# Reading a minibinder's interface with a cupin protein

A tryptophan on a short helix marks one side of this site on a cupin domain-containing protein from Bacteroidota. The site also takes in a loop bearing a proline and an arginine, a second tryptophan on a strand, and a loop with charged side chains. The binder has 76 residues and meets it with two helices. All structures and outcomes here are computed predictions, and none has been tested at the bench.

Target sequence: MEKNSEFIEVIRIINDNDGNSSFEKGRIPVLKPIKTTSFWISNKTEEWEKSEHTAPRKQYVVTLDGKIRFKVSDGSTFIIEPGIILLAEDVEGKGHSWEMEEGEKWVRIYIPVIDSGEDFFVPDY

Starting binder: SIEAEYERKREAIRRRYHRRVRRLMRRYDRDMAEAGEFSLELLMQLMAEFREIMKDHYLDMKAVNAEEEAALEAAQ

This is the structural model for those sequences.
Amino acid sequence: MEKNSEFIEVIRIINDNDGNSSFEKGRIPVLKPIKTTSFWISNKTEEWEKSEHTAPRKQYVVTLDGKIRFKVSDGSTFIIEPGIILLAEDVEGKGHSWEMEEGEKWVRIYIPVIDSGEDFFVPDY
Amino acid sequence: SIEAEYERKREAIRRRYHRRVRRLMRRYDRDMAEAGEFSLELLMQLMAEFREIMKDHYLDMKAVNAEEEAALEAAQ
Repeated sequence: MEKNSEFIEVIRIINDNDGNSSFEKGRIPVLKPIKTTSFWISNKTEEWEKSEHTAPRKQYVVTLDGKIRFKVSDGSTFIIEPGIILLAEDVEGKGHSWEMEEGEKWVRIYIPVIDSGEDFFVPDY
Repeated sequence: SIEAEYERKREAIRRRYHRRVRRLMRRYDRDMAEAGEFSLELLMQLMAEFREIMKDHYLDMKAVNAEEEAALEAAQ
């Protein structure tokens, strides 16, 4: 399917009713300003970054390079790569883990969302 | 059971991790707000401290998981 030029694909990791990490697919509209404090870039892929952990705060993660397989609490997985934005909100519980699906790099931008009511995420029902 | 005992240990490790991360984020938000403008020094401090917390958490979880494996093996 051709991508809708008004939206960008997003996968959101959330805590479910039991406090475990789960995910849902959705999208965000283009040209909407997201308020943040600051953003930073990382290319680090150490074992402590890959192993199961929670998001430190609600944040968007924008991939510049890499193809990464994320795993949530029930063992289900999804792929993050350029063109698919991650919205991480699982700040409690067991968290999630990830591994390189391809290659040895994950270059990404972390963008905190300071107004939790204005992330513009729209689930794909 | 052995699994239940070790799951309680992992939950304690997760609670310590969550407390450390929340304290770090609250301090960073407070310090950045008091600075009145963006501070790269404060951001770099946040990044360095968070990486230490993640590394500590990884090592704690690795150790407890290895202990569980040994306990399960010994119980057979």

Every substitution is in the binder. Each mutant is compared with the parent, meaning the best design so far, and its substitutions are carried forward only if it becomes the new parent.

## The two tryptophans and the proline

With methionine in place of Leu43 and alanine in place of His57, both on helix 2, predicted binding is weaker. In the parent, Leu43 rests against target Trp40, while His57 only grazes target Glu52. The mutant cannot be placed reliably on the target, so the cause of the loss is unclear.

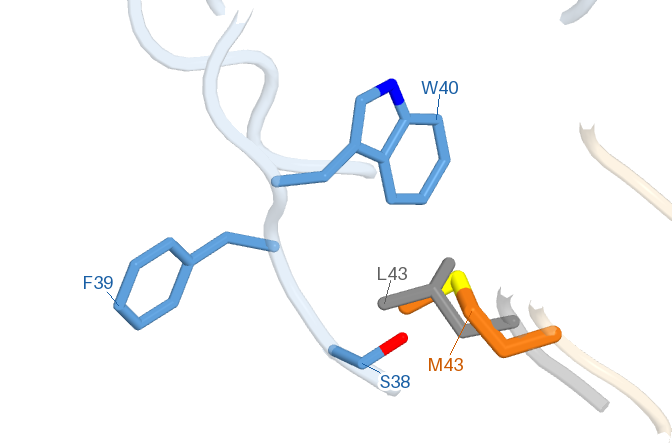
Methionine in place of Leu43 near target Ser38, Phe39 and Trp40, with the old side chain gray, the new one orange and target residues blue. Dashes in these pictures mark polar contacts in a single prediction; the description keeps to bonds found in a majority of the models.

Serine in place of Asp29 and phenylalanine in place of Tyr58 are predicted to destabilize the complex. Asp29, on helix 1, forms a salt bridge with target Arg57, and Tyr58, on helix 2, lies against target Glu47, Trp48 and Ser51. Losing either the charge or the tyrosine hydroxyl could matter, but the mutant's arrangement is too uncertain to say.

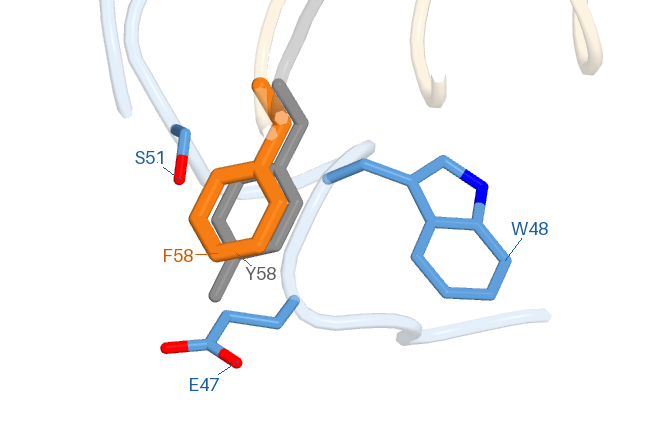
Phenylalanine in place of Tyr58, beside target Glu47, Trp48 and Ser51.

Threonine in place of Tyr28 and histidine in place of Phe50 leave predicted binding about the same, and the parent stays. On helix 1, the shorter threonine gives up a hydrogen bond to target Ser38. On helix 2, histidine covers target Pro56 as phenylalanine does, suggesting that another ring of similar size can serve there.

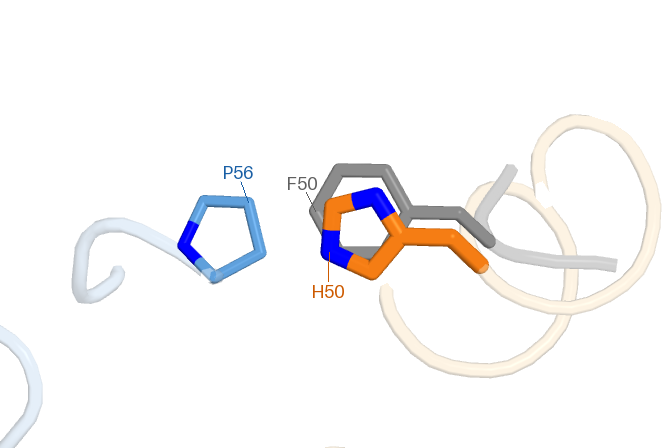
Histidine in place of Phe50, beside target Pro56.

Isoleucine in place of Val21, aspartate in place of Met47 and glutamine in place of Met54 make little predicted difference and are not kept. Ile21 still touches target Pro56, but Asp47 loses methionine's contact with target Trp40 and finds no lasting partner. Gln54 stays against target Trp48 while leaving Glu49 and His53, and binder His18 loses its hydrogen bond to the target's Gly93 backbone. The contacts do not explain why these losses cost so little.

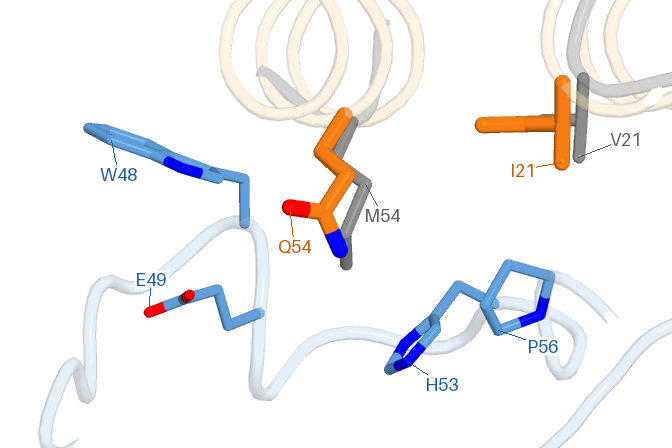
Glutamine in place of Met54 and isoleucine in place of Val21, with target Trp48, Glu49, His53 and Pro56.

## The target loop from Thr54 to Arg57

Arginine in place of Met25 and aspartate in place of Met47 bring a large predicted gain, and this mutant becomes the parent. Where Met25 leans on target Pro56 and Arg57, Arg25 reaches from helix 1 to donate hydrogen bonds to the backbone of target Ala55 and Pro56. Asp47, on helix 2, touches target Trp40 and takes over from binder Asp29 as the salt-bridge partner of target Arg57.

Along helix 1, Tyr17 now packs against and hydrogen-bonds to target Thr54, while His18 leaves that threonine and Val21 leaves target Pro56. Since Asp47 forms no bridge in the previous mutant, Arg25 may favor a shifted fit in which the aspartate becomes useful.

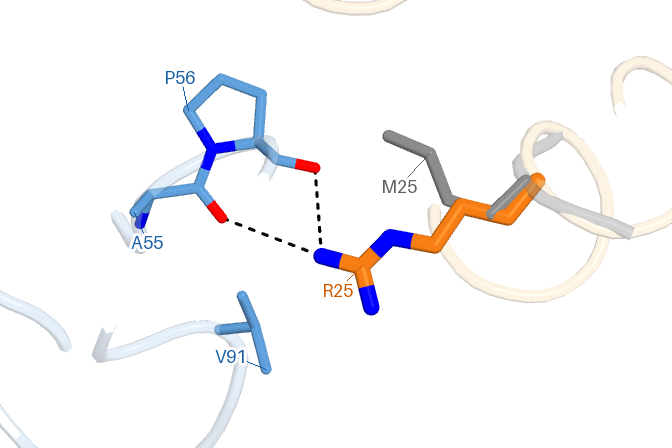
Arginine in place of Met25 near target Ala55, Pro56 and Val91, with the old binder laid onto the new pose.

A mutant with leucine in place of Asp47, proline in place of Arg51 and phenylalanine in place of Tyr58 is predicted to bind far more weakly. In the parent, Arg51 and Tyr58 both contact target Trp48. No dependable structure of the new complex emerges, but leucine cannot keep the salt bridge to target Arg57, and proline, lacking a backbone amide hydrogen, may distort helix 2.

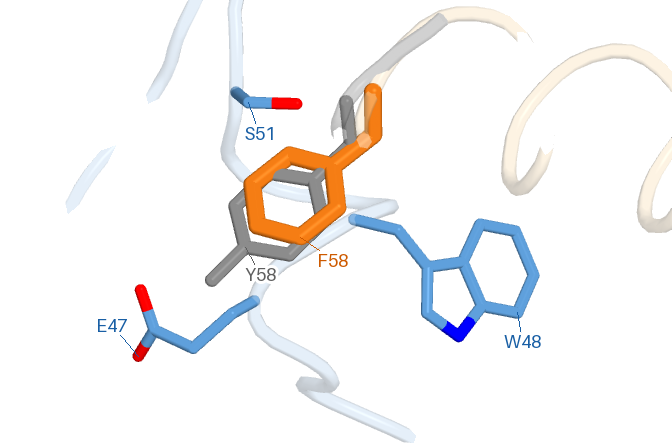
Phenylalanine in place of Tyr58, with target Glu47, Trp48 and Ser51.

With arginine in place of Tyr17 and tyrosine in place of Met54, predicted binding is weaker. Arg17 trades the hold on target Thr54 for a hydrogen bond to the target's Gly93 backbone. Tyr54 stays against target Trp48 and His53 and adds its own hydrogen bonds to Thr54. These apparently fail to offset the changes on helix 1, where Arg14 and His18 also pull away from target Lys94 and Glu92, respectively.

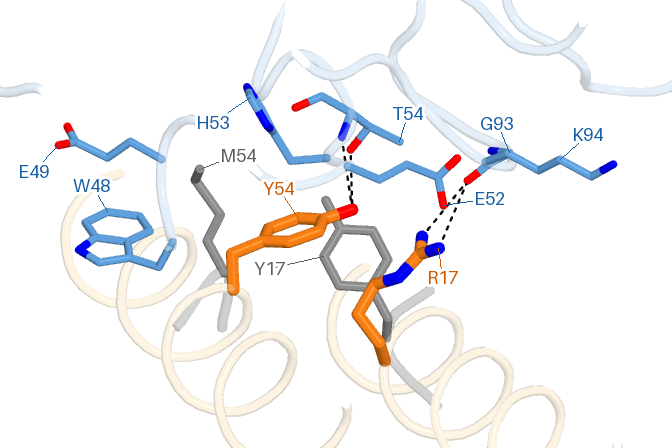
Tyrosine in place of Met54 and arginine in place of Tyr17, with target Trp48, His53, Thr54, Gly93 and Lys94.

Serine in place of Tyr17 and leucine in place of Asp47 produce a large predicted loss. The mutant's position on the target is uncertain, but serine is probably too short to reach target Thr54, and leucine again offers target Arg57 no polar partner. Each helix may thus lose an anchor.

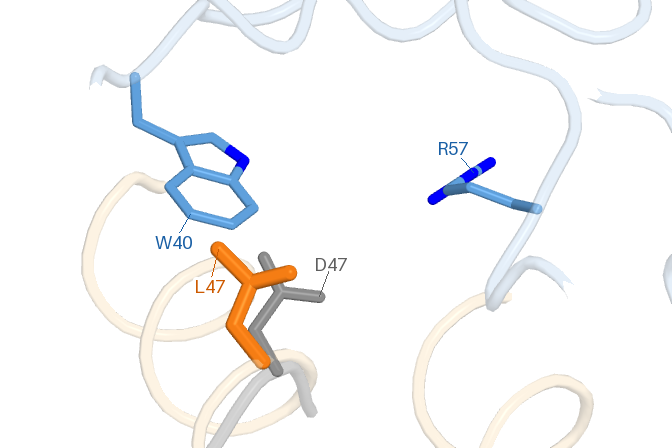
Leucine in place of Asp47, beside target Trp40 and Arg57.

## Around target Glu92 and His53

Tyrosine in place of His18 and isoleucine in place of Arg25 are predicted to destabilize the complex severely. His18 fits against target Glu92 and Gly93, where a larger ring might be crowded, and isoleucine cannot reproduce arginine's hydrogen bonds to the target backbone. Both explanations are tentative, since the mutant has no trustworthy placement.

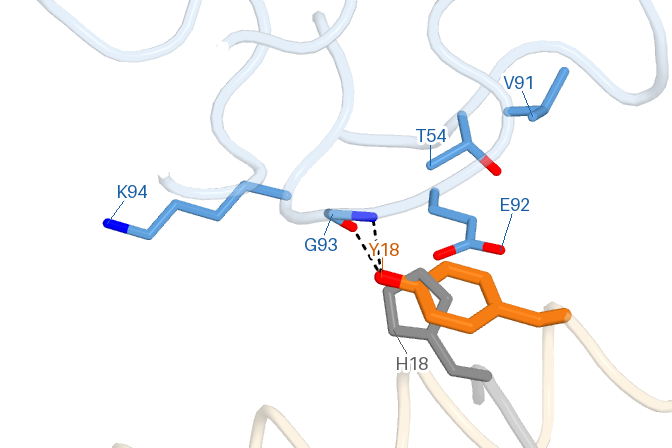
Tyrosine in place of His18, near target Thr54, Val91, Glu92, Gly93 and Lys94.

With tyrosine in place of Leu46 and glutamine in place of Met54, the binder is predicted to bind more tightly and becomes the parent. Leu46 only brushes target Arg57, whereas Tyr46 lies on target Pro56 and hydrogen-bonds to its backbone. Gln54 keeps methionine's packing against target Trp48 and His53, and its amide hydrogen-bonds to the Trp48 backbone and to His53. Both helix 2 positions now combine packing with polar contacts, though glutamine's earlier appearance in a neutral mutant suggests that context matters.

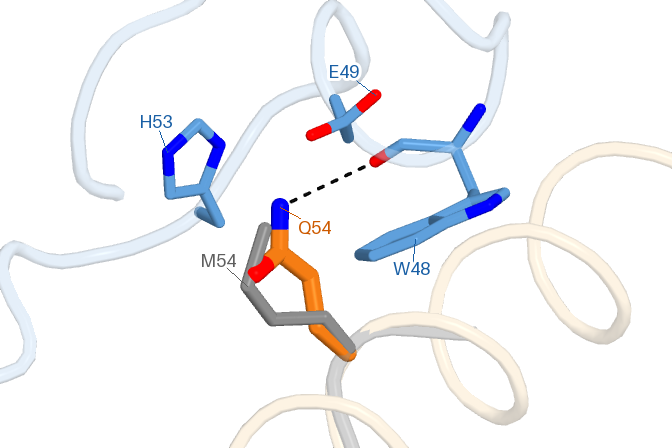
Glutamine in place of Met54, beside target Trp48, Glu49 and His53.

Tryptophan in place of Tyr17, with aspartate in place of both Arg22 and Gln54, gives a predicted loss. Trp17 spreads over target His53, Thr54 and Lys94 but lacks tyrosine's hydrogen bonds. Asp22 gives up a faint contact with target Glu92, and Asp54, shorter than glutamine and lacking its donor group, retains only packing against target Trp48. The missing hydrogen bonds plausibly outweigh the one that binder Arg25 regains with the target's Pro56 backbone.

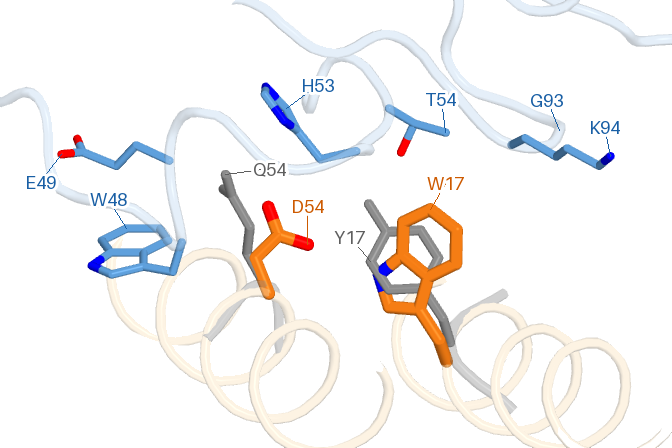
Tryptophan in place of Tyr17 and aspartate in place of Gln54, with target Trp48, His53, Thr54 and Lys94.

Tryptophan in place of Arg25, phenylalanine in place of Leu40 and lysine in place of His57 weaken predicted binding. In this parent, Arg25 forms a salt bridge with target Glu92; Trp25 simply rests on target Pro56, and binder Tyr17 loses its hold on target Thr54. Helix 2 gains contacts, with Phe40 and Leu43 against target Trp40 and Lys57 bonded to the target's Glu52 backbone, but these seem insufficient to compensate.

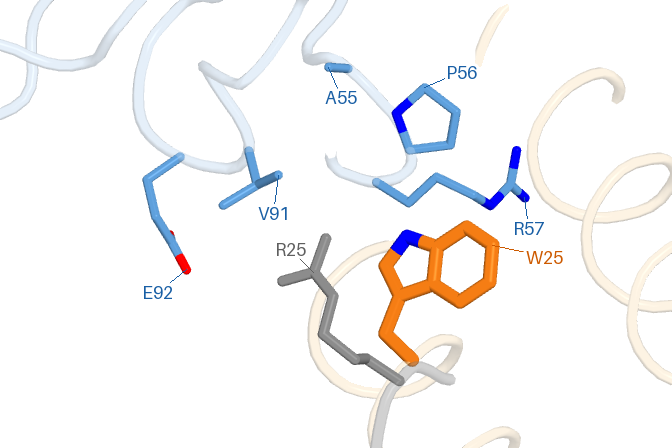
Tryptophan in place of Arg25, near target Ala55, Pro56, Arg57, Val91 and Glu92.

## From the target helix across Pro56

With methionine in place of Asp47, leucine in place of Phe50 and valine in place of Tyr58, predicted binding is much weaker. Helix 2 loses the charge facing target Arg57 and the rings facing target Pro56 and Trp48. Any of these could contribute, and the modelled complex is too doubtful to distinguish them.

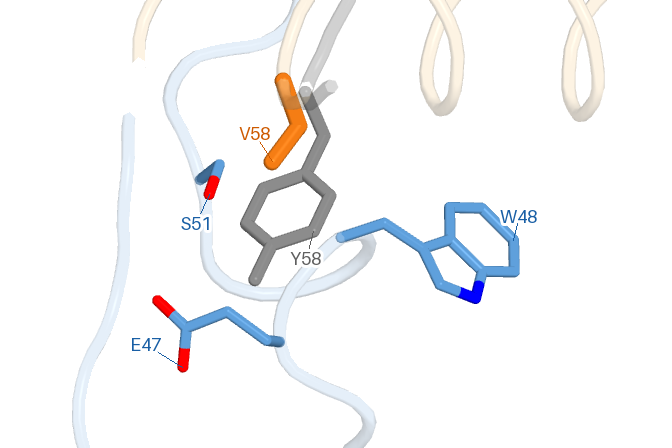
Valine in place of Tyr58, beside target Glu47, Trp48 and Ser51.

Glutamine in place of Arg25 and tryptophan in place of Phe50 are predicted to destabilize the complex. Uncharged Gln25 forfeits the salt bridge to target Glu92 and hardly reaches target Pro56. Trp50 extends the packing from that proline to target Thr54 and Ala55. The larger ring may fit less well, or may just fail to make up for the arginine.

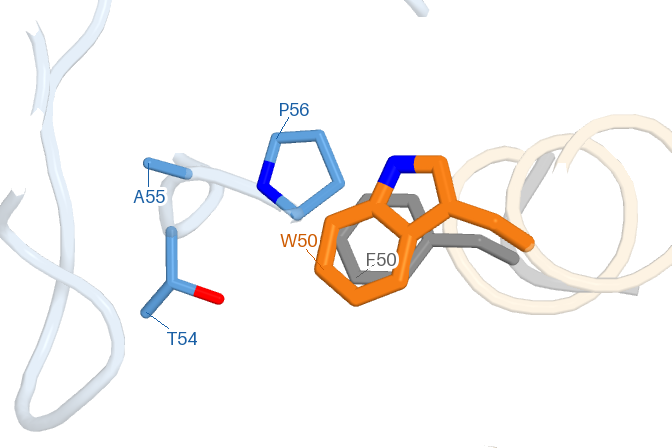
Tryptophan in place of Phe50, beside target Thr54, Ala55 and Pro56.

## The surface around target Trp40

Valine in place of Ile13, methionine in place of His18 and phenylalanine in place of Leu43 are predicted to stabilize the complex, and all are carried forward. Position 13 has no persistent target contact either way. Met18 stays against target Glu92 but loses histidine's contacts with Gly93. Leu43 only skims the target in the parent, while the broader Phe43 settles against target Trp40, Arg57 and Pro112. That packing could explain the gain, although it is not tested alone.

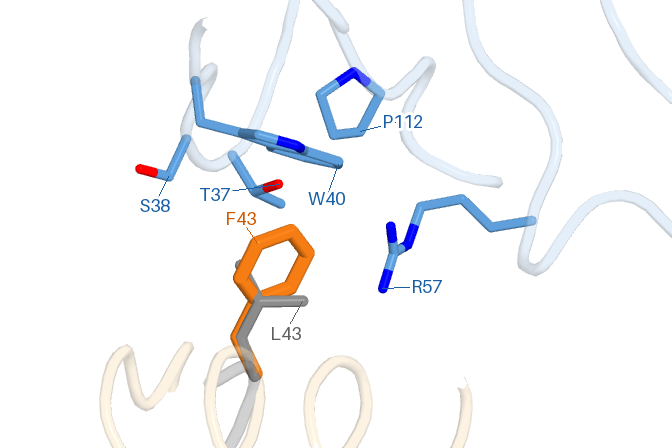
Phenylalanine in place of Leu43, with target Thr37, Ser38, Trp40, Arg57 and Pro112.

With leucine in place of Phe43 and asparagine in place of Asp47, predicted binding is essentially unchanged, so the parent stands. Leu43 retains only the contact with target Trp40. Asn47 also touches that tryptophan and replaces the salt bridge to target Arg57 with a hydrogen bond. Binder Tyr17 picks up target His53, and Gln54 bonds to the target's Glu49 backbone. A neutral polar group at position 47 may therefore suffice, though the changes could be offsetting one another.

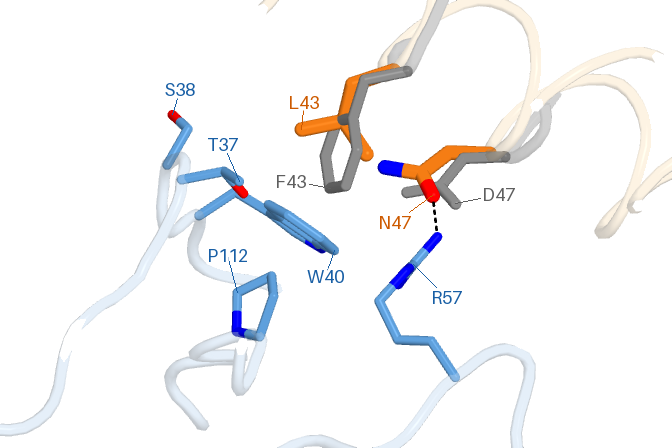
Leucine in place of Phe43 and asparagine in place of Asp47, with target Trp40, Arg57 and Pro112.

Serine in place of Tyr17 and leucine in place of Phe38 lead to a predicted loss. Ser17 no longer holds target Thr54, although binder Met18 now touches it. In the loop between the binder's helices, Leu38 keeps phenylalanine's contact with target Thr37 but not Ser38. Either smaller side chain could be responsible.

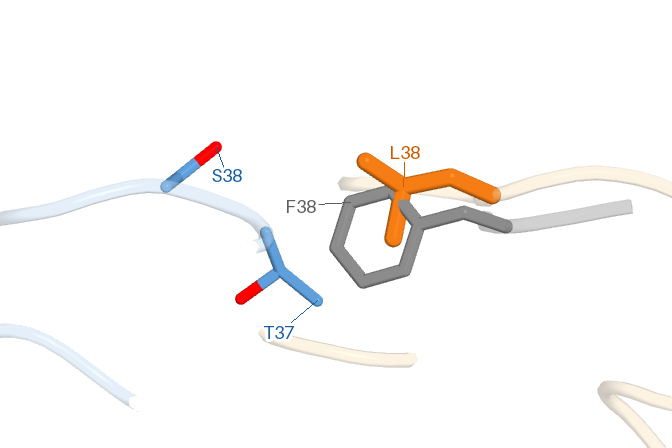
Leucine in place of Phe38, beside target Thr37 and Ser38.

## The whole interface

The best design overall carries Val13, Met18, Arg25, Phe43, Tyr46, Asp47 and Gln54. It is predicted to bind far more tightly than the starting binder, and its interface is modelled with confidence.

Final binder: SIEAEYERKREAVRRRYMRRVRRLRRRYDRDMAEAGEFSLELFMQYDAEFREIQKDHYLDMKAVNAEEEAALEAAQ

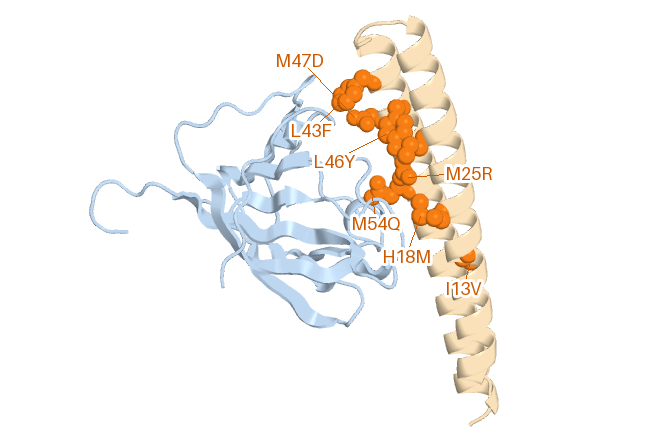
The final complex, with the target pale blue, the binder pale orange and side chains that differ from the start as orange spheres.

Because every mutant combines substitutions, preferences at single positions remain inferences. On helix 1, the predictions favor tyrosine at 17, offering a ring and a hydroxyl to target Thr54, and arginine at 25, reaching target Glu92 and nearby backbone. On helix 2, they favor aspartate, or perhaps asparagine, at 47 opposite target Arg57, and glutamine at 54 to hydrogen-bond with target Trp48 and His53.

Rings surround these polar contacts. Binder Tyr46 and a modest ring at 50 cover target Pro56, and binder Tyr58 lies against target Trp48. Phenylalanine at 43 suits target Trp40, though leucine serves alongside Asn47.

The predictions argue against hydrophobic side chains at binder positions 25 and 47, replacing Tyr17 or Tyr58, and putting proline inside helix 2. Across this site, they favor added packing that preserves the polar contacts with target Thr54, Arg57 and Glu92.